Designing an antibody against a bacterial nucleotidyl transferase domain

The target is a bacterial polymerase nucleotidyl transferase domain-containing protein: MDRTLALDILRKSQPALRQRGVRRAALFGSVARGNHRPDSDIDIMIEIDPDAHVTVFDYADLKDYIAGLFDRPVDVVNRAQLKPQVAPTAVADAIYAF

The starting antibody Fv, numbered sequentially along each chain, is: VH: QVQLQQSGPGLVKPSGTLSLTCAVSGASISGKAEHSWVRQSPGRGLEWIGGIYNKGDTFYSPSLKSRVTMSVDQPKNQFSLHLTSVTAADTAVYYCARLDIYSVYWGQGTLVTVSS VL: DIQLTQSPSSLSVSVGDRVTITCRASQAIRRSLAWYQQKPGKAPKLLLYAASTLQSGVPSRFSGSGSGTDFTLTISSLQPEDFATYYCQHGGSLGFFGGGTKVEIK

In silico complex, binder last:
Amino acid sequence: MDRTLALDILRKSQPALRQRGVRRAALFGSVARGNHRPDSDIDIMIEIDPDAHVTVFDYADLKDYIAGLFDRPVDVVNRAQLKPQVAPTAVADAIYAF
Amino acid sequence: QVQLQQSGPGLVKPSGTLSLTCAVSGASISGKAEHSWVRQSPGRGLEWIGGIYNKGDTFYSPSLKSRVTMSVDQPKNQFSLHLTSVTAADTAVYYCARLDIYSVYWGQGTLVTVSS
Amino acid sequence: DIQLTQSPSSLSVSVGDRVTITCRASQAIRRSLAWYQQKPGKAPKLLLYAASTLQSGVPSRFSGSGSGTDFTLTISSLQPEDFATYYCQHGGSLGFFGGGTKVEIK
């Protein structure tokens, strides 16, 4: 999946994502870098609005919603929950849709 | 590292008020999480009583709504359950719970017996 | 109102057995279904949520499946520490728990 198409899908979904507690959403990983393989997952990083009420169950529903936006496997991560060894690379690669 | 510690009496007279408190450590009660009470009667399953969000927004089980009140003590990082007009049917193990973006956390449970 | 019906209500099984427990919702709930384990005198412990997502620290012998109204918890090879009561729960603010399934030694 092309980087531009993936970003456009996220941007068009901004109202629904914000209603579900997402403040920002970005691509990262190989699709964001432009060096992905045809079978690569889409890596999406989200930032949860600190004022939003989001439980583990709400978060699972949110991930399902985002996965349903794409015709490929999606890996959704919460920026606040990134492991220390992953966070610098993911943030450096990030291209924000909003 | 989030922990919930319950306190309150385990014996309540019929028609009295059941009152329990849950102290939260390792997280702020004023954060974006649900703080709830769940009960379990002997030989029965688990029953959600109600939940409290933010600074006092509450939702209660429809079957208990007329008798239940929940509250938050922000300075003490605690939340409480009050159930009025109790009968023998309210005898149960009561659990406090916290539901946040990471998990569901439970208190240790308090057996409350409604008896003369 | 969503009603959750678990079956069976109890199972007599041996260590090493494959265990299957079902939960049926009275109306479609997509994948908003959680599973809990409870041992006597202990609080429930979250095992799975979103029908099939394993909670951190839960052994991989536990798995979940289902969508809509019919959901399954599977233990691939029962261990001695798995004798417990298992509950399903609708993962929403208004959900109720299922009636439970007691898994006990044959």
């Amino acid at each position: 999946m092309d980087r531009t198409l993936a970003l456009d899908i996220l941007r068009k979904s901004q109202p629904a994502l914000r209603q579900r507690g997402v403040r920002r959403a970005a691509l990262f990983g190989s699709v964001a870098r432009g060096n992905h393989r045809p079978d690569s997952d889409i890596d999406i990083m989200i930032e949860i609005d600190p004022d939003a009420h989001v439980t583990v169950f709400d978060y699972a529903d949110l991930k399902d919603y985002i996965a349903g936006l794409f015709d490929r496997p999606v890996d959704v991560v919460n920026r606040a929950q990134l492991k220390p060894q992953v966070a610098p690379t993911a943030v450096a690669d990030a291209i924000y849709a909003f | 590292q989030v922990q919930l510690q319950q306190s309150g009496p385990g014996l309540v007279k019929p028609s009295g008020t059941l009152s329990l408190t849950c102290a939260v450590s390792g997280a702020s009660i004023s954060g974006k999480a649900e703080h709830s009470w769940v009960r379990q009667s002997p030989g029965r399953g688990l029953e959600w009583i109600g939940g409290i969000y933010n600074k006092g927004d509450t939702f209660y089980s429809p079957s208990l709504k007329s008798r239940v009140t929940m509250s938050v003590d922000q300075p003490k990082n605690q939340f409480s359950l009050h159930l009025t007009s109790v009968t023998a049917a309210d005898t149960a193990v009561y659990y406090c719970a916290r539901l946040d973006i990471y998990s569901v956390y439970w208190g240790q449970g308090t057996l409350v017996t409604v008896s003369s | 109102d969503i009603q959750l019906t678990q079956s069976p209500s109890s199972l007599s099984v041996s260590v090493g057995d494959r265990v299957t427990i079902t939960c049926r919702a009275s109306q479609a709930i997509r994948r908003s279904l959680a599973w809990y384990q409870q041992k006597p005198g202990k609080a429930p412990k979250l095992l799975l949520y979103a029908a099939s997502t394993l909670q951190s620290g839960v052994p991989s012998r536990f798995s979940g499946s289902g969508s809509g109204t019919d959901f399954t918890l599977t233990i691939s090879s029962l261990q001695p520490e798995d004798f417990a009561t298992y509950y399903c729960q609708h993962g929403g603010s208004l959900g109720f728990f299922g009636g439970g399934t007691k898994v006990e030694i044959k």

All structures and binding changes here come from a computational model assessing predicted interfaces, and none is measured.

Problem: What happens with heavy S103→V, in CDR-H3?

Solution: The variant ranks far worse. The serine only grazes target V56, and with valine the model cannot place the antibody reliably. So light a contact does not explain the drop, though a branched side chain may disturb the loop.

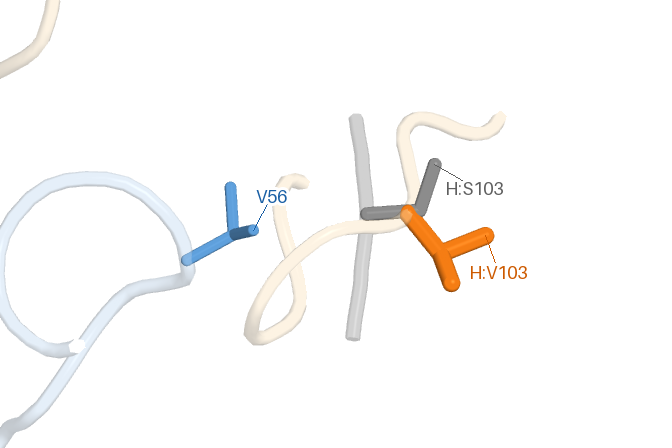
Heavy S103→V is overlaid on the earlier pose near target V56, with the old side chain gray, the new one orange and the target blue. Throughout, dashed lines are the polar contacts of just the one model drawn; a bond that most other predictions lack is treated as absent in the text.

Problem: How does light G91→T, in CDR-L3, fare?

Solution: Predicted affinity is higher, and this becomes the working design. Glycine hardly reaches target F57, whereas threonine rests against it, probably filling space beside the aromatic ring. Elsewhere, heavy N54 gains contact with target H53.

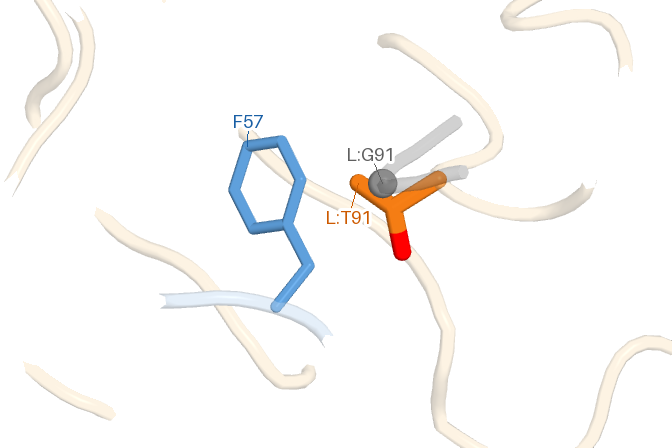
Light G91→T is shown with target F57.

Problem: What comes of pairing heavy Y53→F in CDR-H2 with heavy D100→L in CDR-H3?

Solution: The pair ranks far worse and yields no trustworthy complex. In the working design, heavy Y53 brushes target H53, and heavy D100 makes a backbone-to-backbone hydrogen bond with target V56. Both edits remove polar groups, but their effects cannot be separated here.

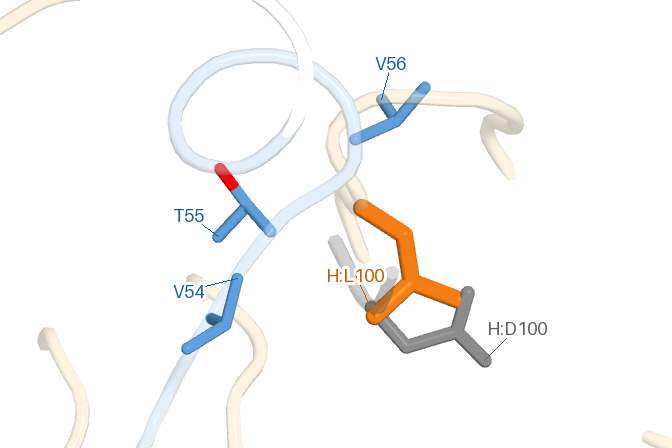
Heavy D100→L is overlaid on the earlier pose beside target V54, T55 and V56.

Problem: What does heavy E34→Y do in CDR-H1?

Solution: It gives a far lower predicted affinity. The glutamate lightly touches target T55, while the tyrosine variant has no dependable placement. The ring may be too bulky for this spot, or the lost charge may matter.

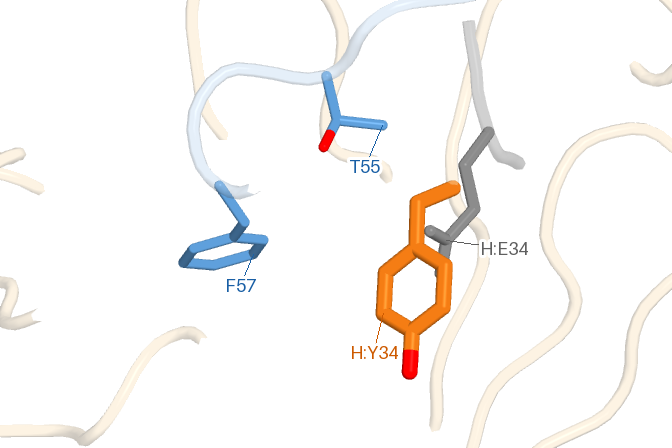
Heavy E34→Y is shown with target T55 and F57.

Problem: How do heavy N54→Y, in CDR-H2, and heavy D100→I fare together?

Solution: They rank far worse. Heavy N54 lies against target H53 with a hydrogen bond involving backbone, and heavy D100 bonds to the backbone of target V56. After the edits, the binding arrangement is uncertain. This variant shares the loss of the aspartate with the earlier pair, which is suggestive but does not isolate it.

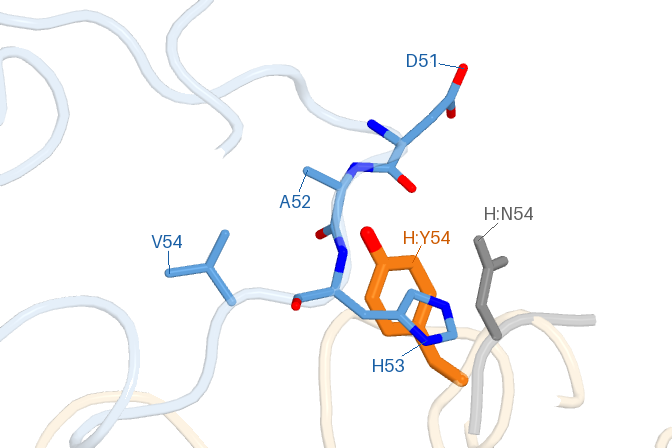
Heavy N54→Y is overlaid on the earlier pose near target D51, A52, H53 and V54.

Problem: What is the effect of heavy Y102→I, in CDR-H3?

Solution: Predicted affinity is about the same, so the working design keeps its tyrosine. That ring leans on target Q81, while isoleucine gives up the contact and just skims target V56. The Q81 contact appears dispensable.

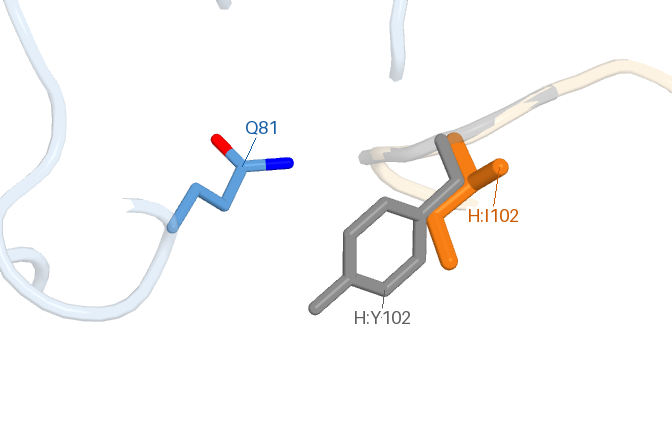
Heavy Y102→I is shown with target Q81.

Problem: And one position earlier in the loop, what about heavy I101→N?

Solution: This variant ranks far worse. The isoleucine nestles against target V54 and Y59, and its backbone hydrogen bonds to that of V54. With asparagine, no convincing complex emerges. A polar amide is probably a poor match for these hydrophobic neighbors.

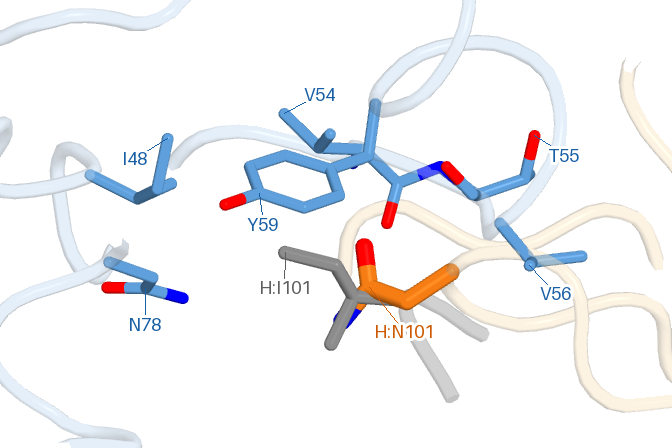
Heavy I101→N is overlaid on the earlier pose among target residues including V54, V56 and Y59.

Problem: What does heavy D100→R do by itself?

Solution: Predicted affinity is far lower, and the model no longer settles on a pose. Changing this position alone is therefore enough to undo the predicted interface. Arginine could in principle make the same backbone bond to target V56, so the aspartate side chain may matter indirectly, perhaps by shaping the loop.

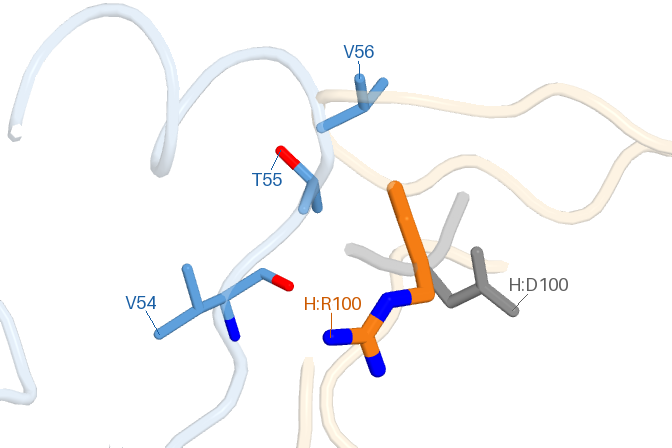
Heavy D100→R is overlaid on the earlier pose beside target V54, T55 and V56.

Problem: How does lysine compare, in heavy D100→K?

Solution: It too ranks far worse than the working design, with no reliable structure in which to find the bond to target V56. Every replacement tried here, hydrophobic or positive, gives up a short, acidic side chain. Those properties may be what keeps the backbone in position.

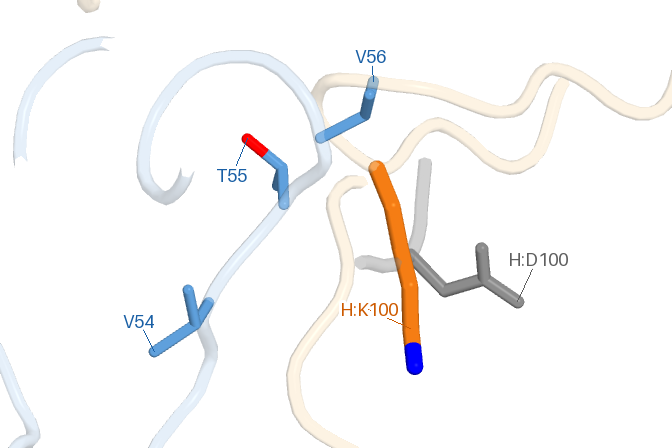
Heavy D100→K is overlaid on the earlier pose beside target V54, T55 and V56.

Problem: What follows from combining heavy N54→R with heavy I101→A?

Solution: The combination has a far lower predicted affinity. The edits fall on residues that meet target H53 and target V54 and Y59, respectively, and the resulting pose is too uncertain to read. Alanine offers much less hydrophobic surface than isoleucine, but the arginine could also be responsible.

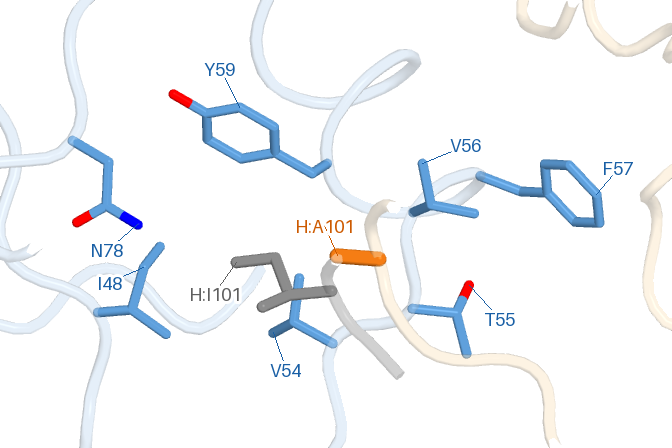
Heavy I101→A is overlaid on the earlier pose among target residues including V54, F57 and Y59.

Problem: How does heavy I101→S fare alone?

Solution: Serine ranks far worse and leaves the antibody without a well-defined position. Like asparagine and alanine, it lacks the hydrophobic bulk that isoleucine sets against target V54 and Y59. That bulk likely helps seat the loop, and its backbone hydrogen bond with it.

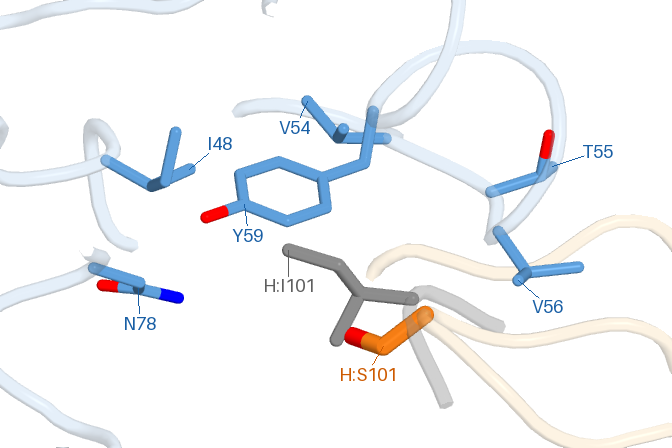
Heavy I101→S is overlaid on the earlier pose among target residues including V54, V56 and Y59.

Problem: What happens with heavy K32→P, in CDR-H1?

Solution: The variant ranks far better and becomes the working design. Lysine lies along target P50 and hydrogen bonds to its backbone. Proline only grazes target P50 and H53, and heavy N54 also stops resting against H53. These thinner contacts do not explain the gain. Proline restricts the backbone, so it may hold CDR-H1 in a shape that suits the target loop opposite.

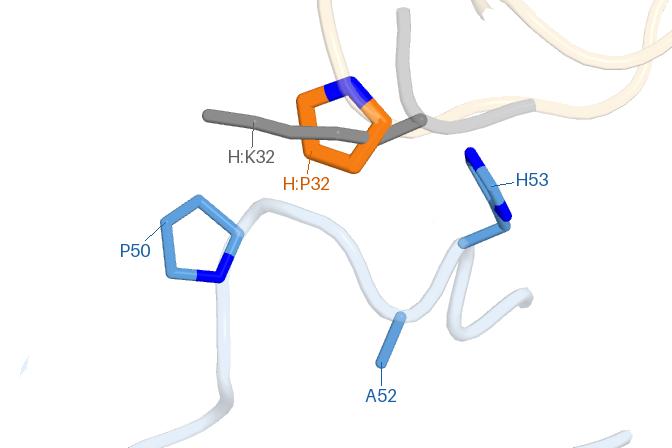
Heavy K32→P is shown with target P50, A52 and H53.

Problem: What do heavy G31→S and heavy H35→Y, both in CDR-H1, do together?

Solution: Predicted affinity is higher, and both edits join the working design. Neither position has a consistent contact with the target before or after, but heavy P32 now sits against target D51. This suggests an indirect adjustment of the loop, which cannot be credited to either edit alone.

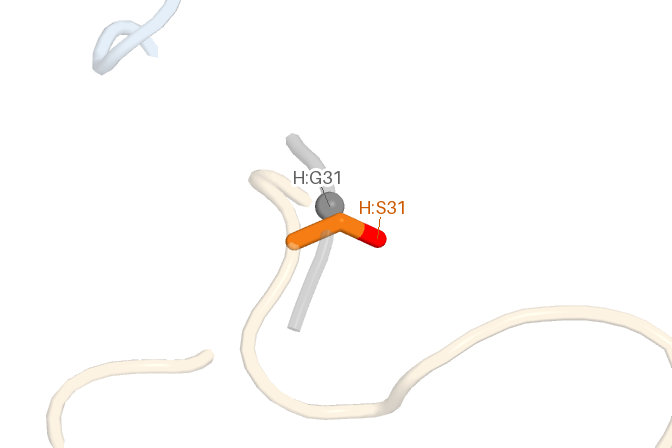
Heavy G31→S is shown, with no target residue close enough to draw.

Problem: What about heavy Y102→K together with light S32→K, in CDR-L1?

Solution: The pair ranks far worse. Beforehand, heavy Y102 contacts target Q81 and light S32 just reaches target D61. With both lysines, the model finds no credible arrangement, and this variant alone cannot tell us which is responsible.

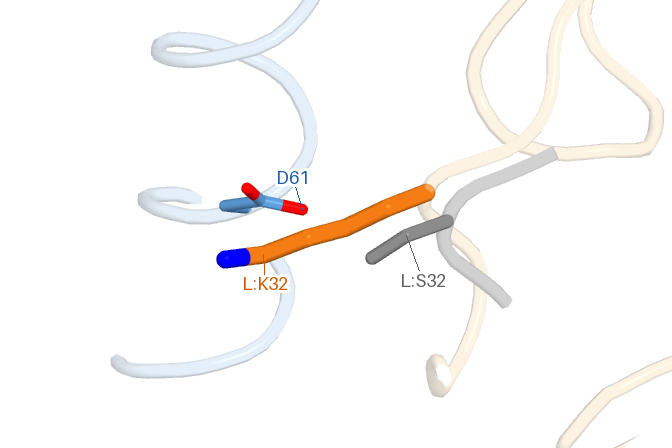
Light S32→K is overlaid on the earlier pose near target D61.

Problem: What does light S32→K do on its own?

Solution: It ranks about the same, and the working design keeps serine. The lysine turns a faint touch into close contact and a salt bridge with target D61, yet brings no predicted gain, perhaps because the cost of shedding water offsets the attraction. The previous drop thus points to heavy Y102→K or to the combination. Since isoleucine is tolerated at heavy 102, the added charge is a likelier cause than the lost ring.

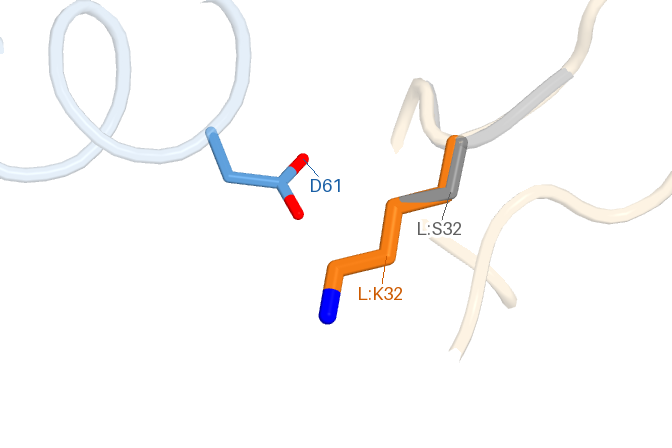
Light S32→K is shown with target D61.

The best design overall carries light G91→T and heavy K32→P, G31→S and H35→Y. It ranks far better than the start, and the model is confident in its interface.

Its sequence is: VH: QVQLQQSGPGLVKPSGTLSLTCAVSGASISSPAEYSWVRQSPGRGLEWIGGIYNKGDTFYSPSLKSRVTMSVDQPKNQFSLHLTSVTAADTAVYYCARLDIYSVYWGQGTLVTVSS VL: DIQLTQSPSSLSVSVGDRVTITCRASQAIRRSLAWYQQKPGKAPKLLLYAASTLQSGVPSRFSGSGSGTDFTLTISSLQPEDFATYYCQHTGSLGFFGGGTKVEIK

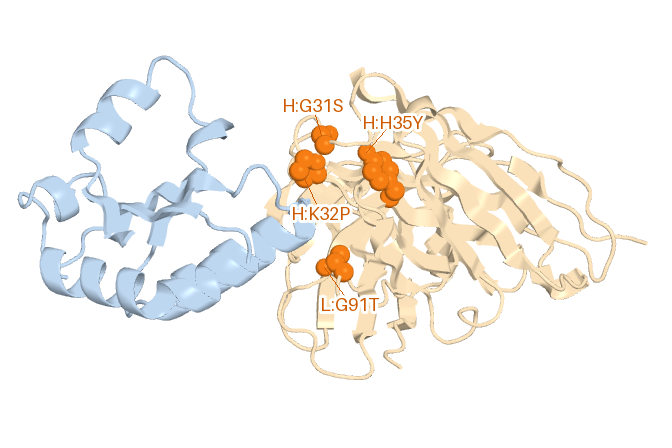
The final complex has the target in pale blue, the antibody in pale orange and the side chains that differ from the start as orange spheres.

So what does this target want? The predictions favor a binder that surrounds target F57 with nonpolar surface, supplied here by heavy L99 and V104 and light A34, L46, Y49 and T91. At light 91, threonine is preferred to glycine. Next to this cluster, CDR-H3 pairs its backbone with target V54 and V56. That arrangement appears to need the short, acidic aspartate at heavy 100 and a sizable hydrophobic side chain at heavy 101, facing target V54 and Y59.

Against the target loop from D51 to H53, the predictions favor proline at heavy 32, accompanied by serine at heavy 31 and tyrosine at heavy 35, the last two tested only together. Light R31 keeps a salt bridge to target D64, though its importance is untested, and adding one to target D61 brings no predicted benefit.

The model disfavors positive side chains at heavy 100, smaller or polar ones at heavy 101, tyrosine at heavy 34 and valine at heavy 103. Heavy 102 accepts tyrosine or isoleucine, but lysine there is suspect.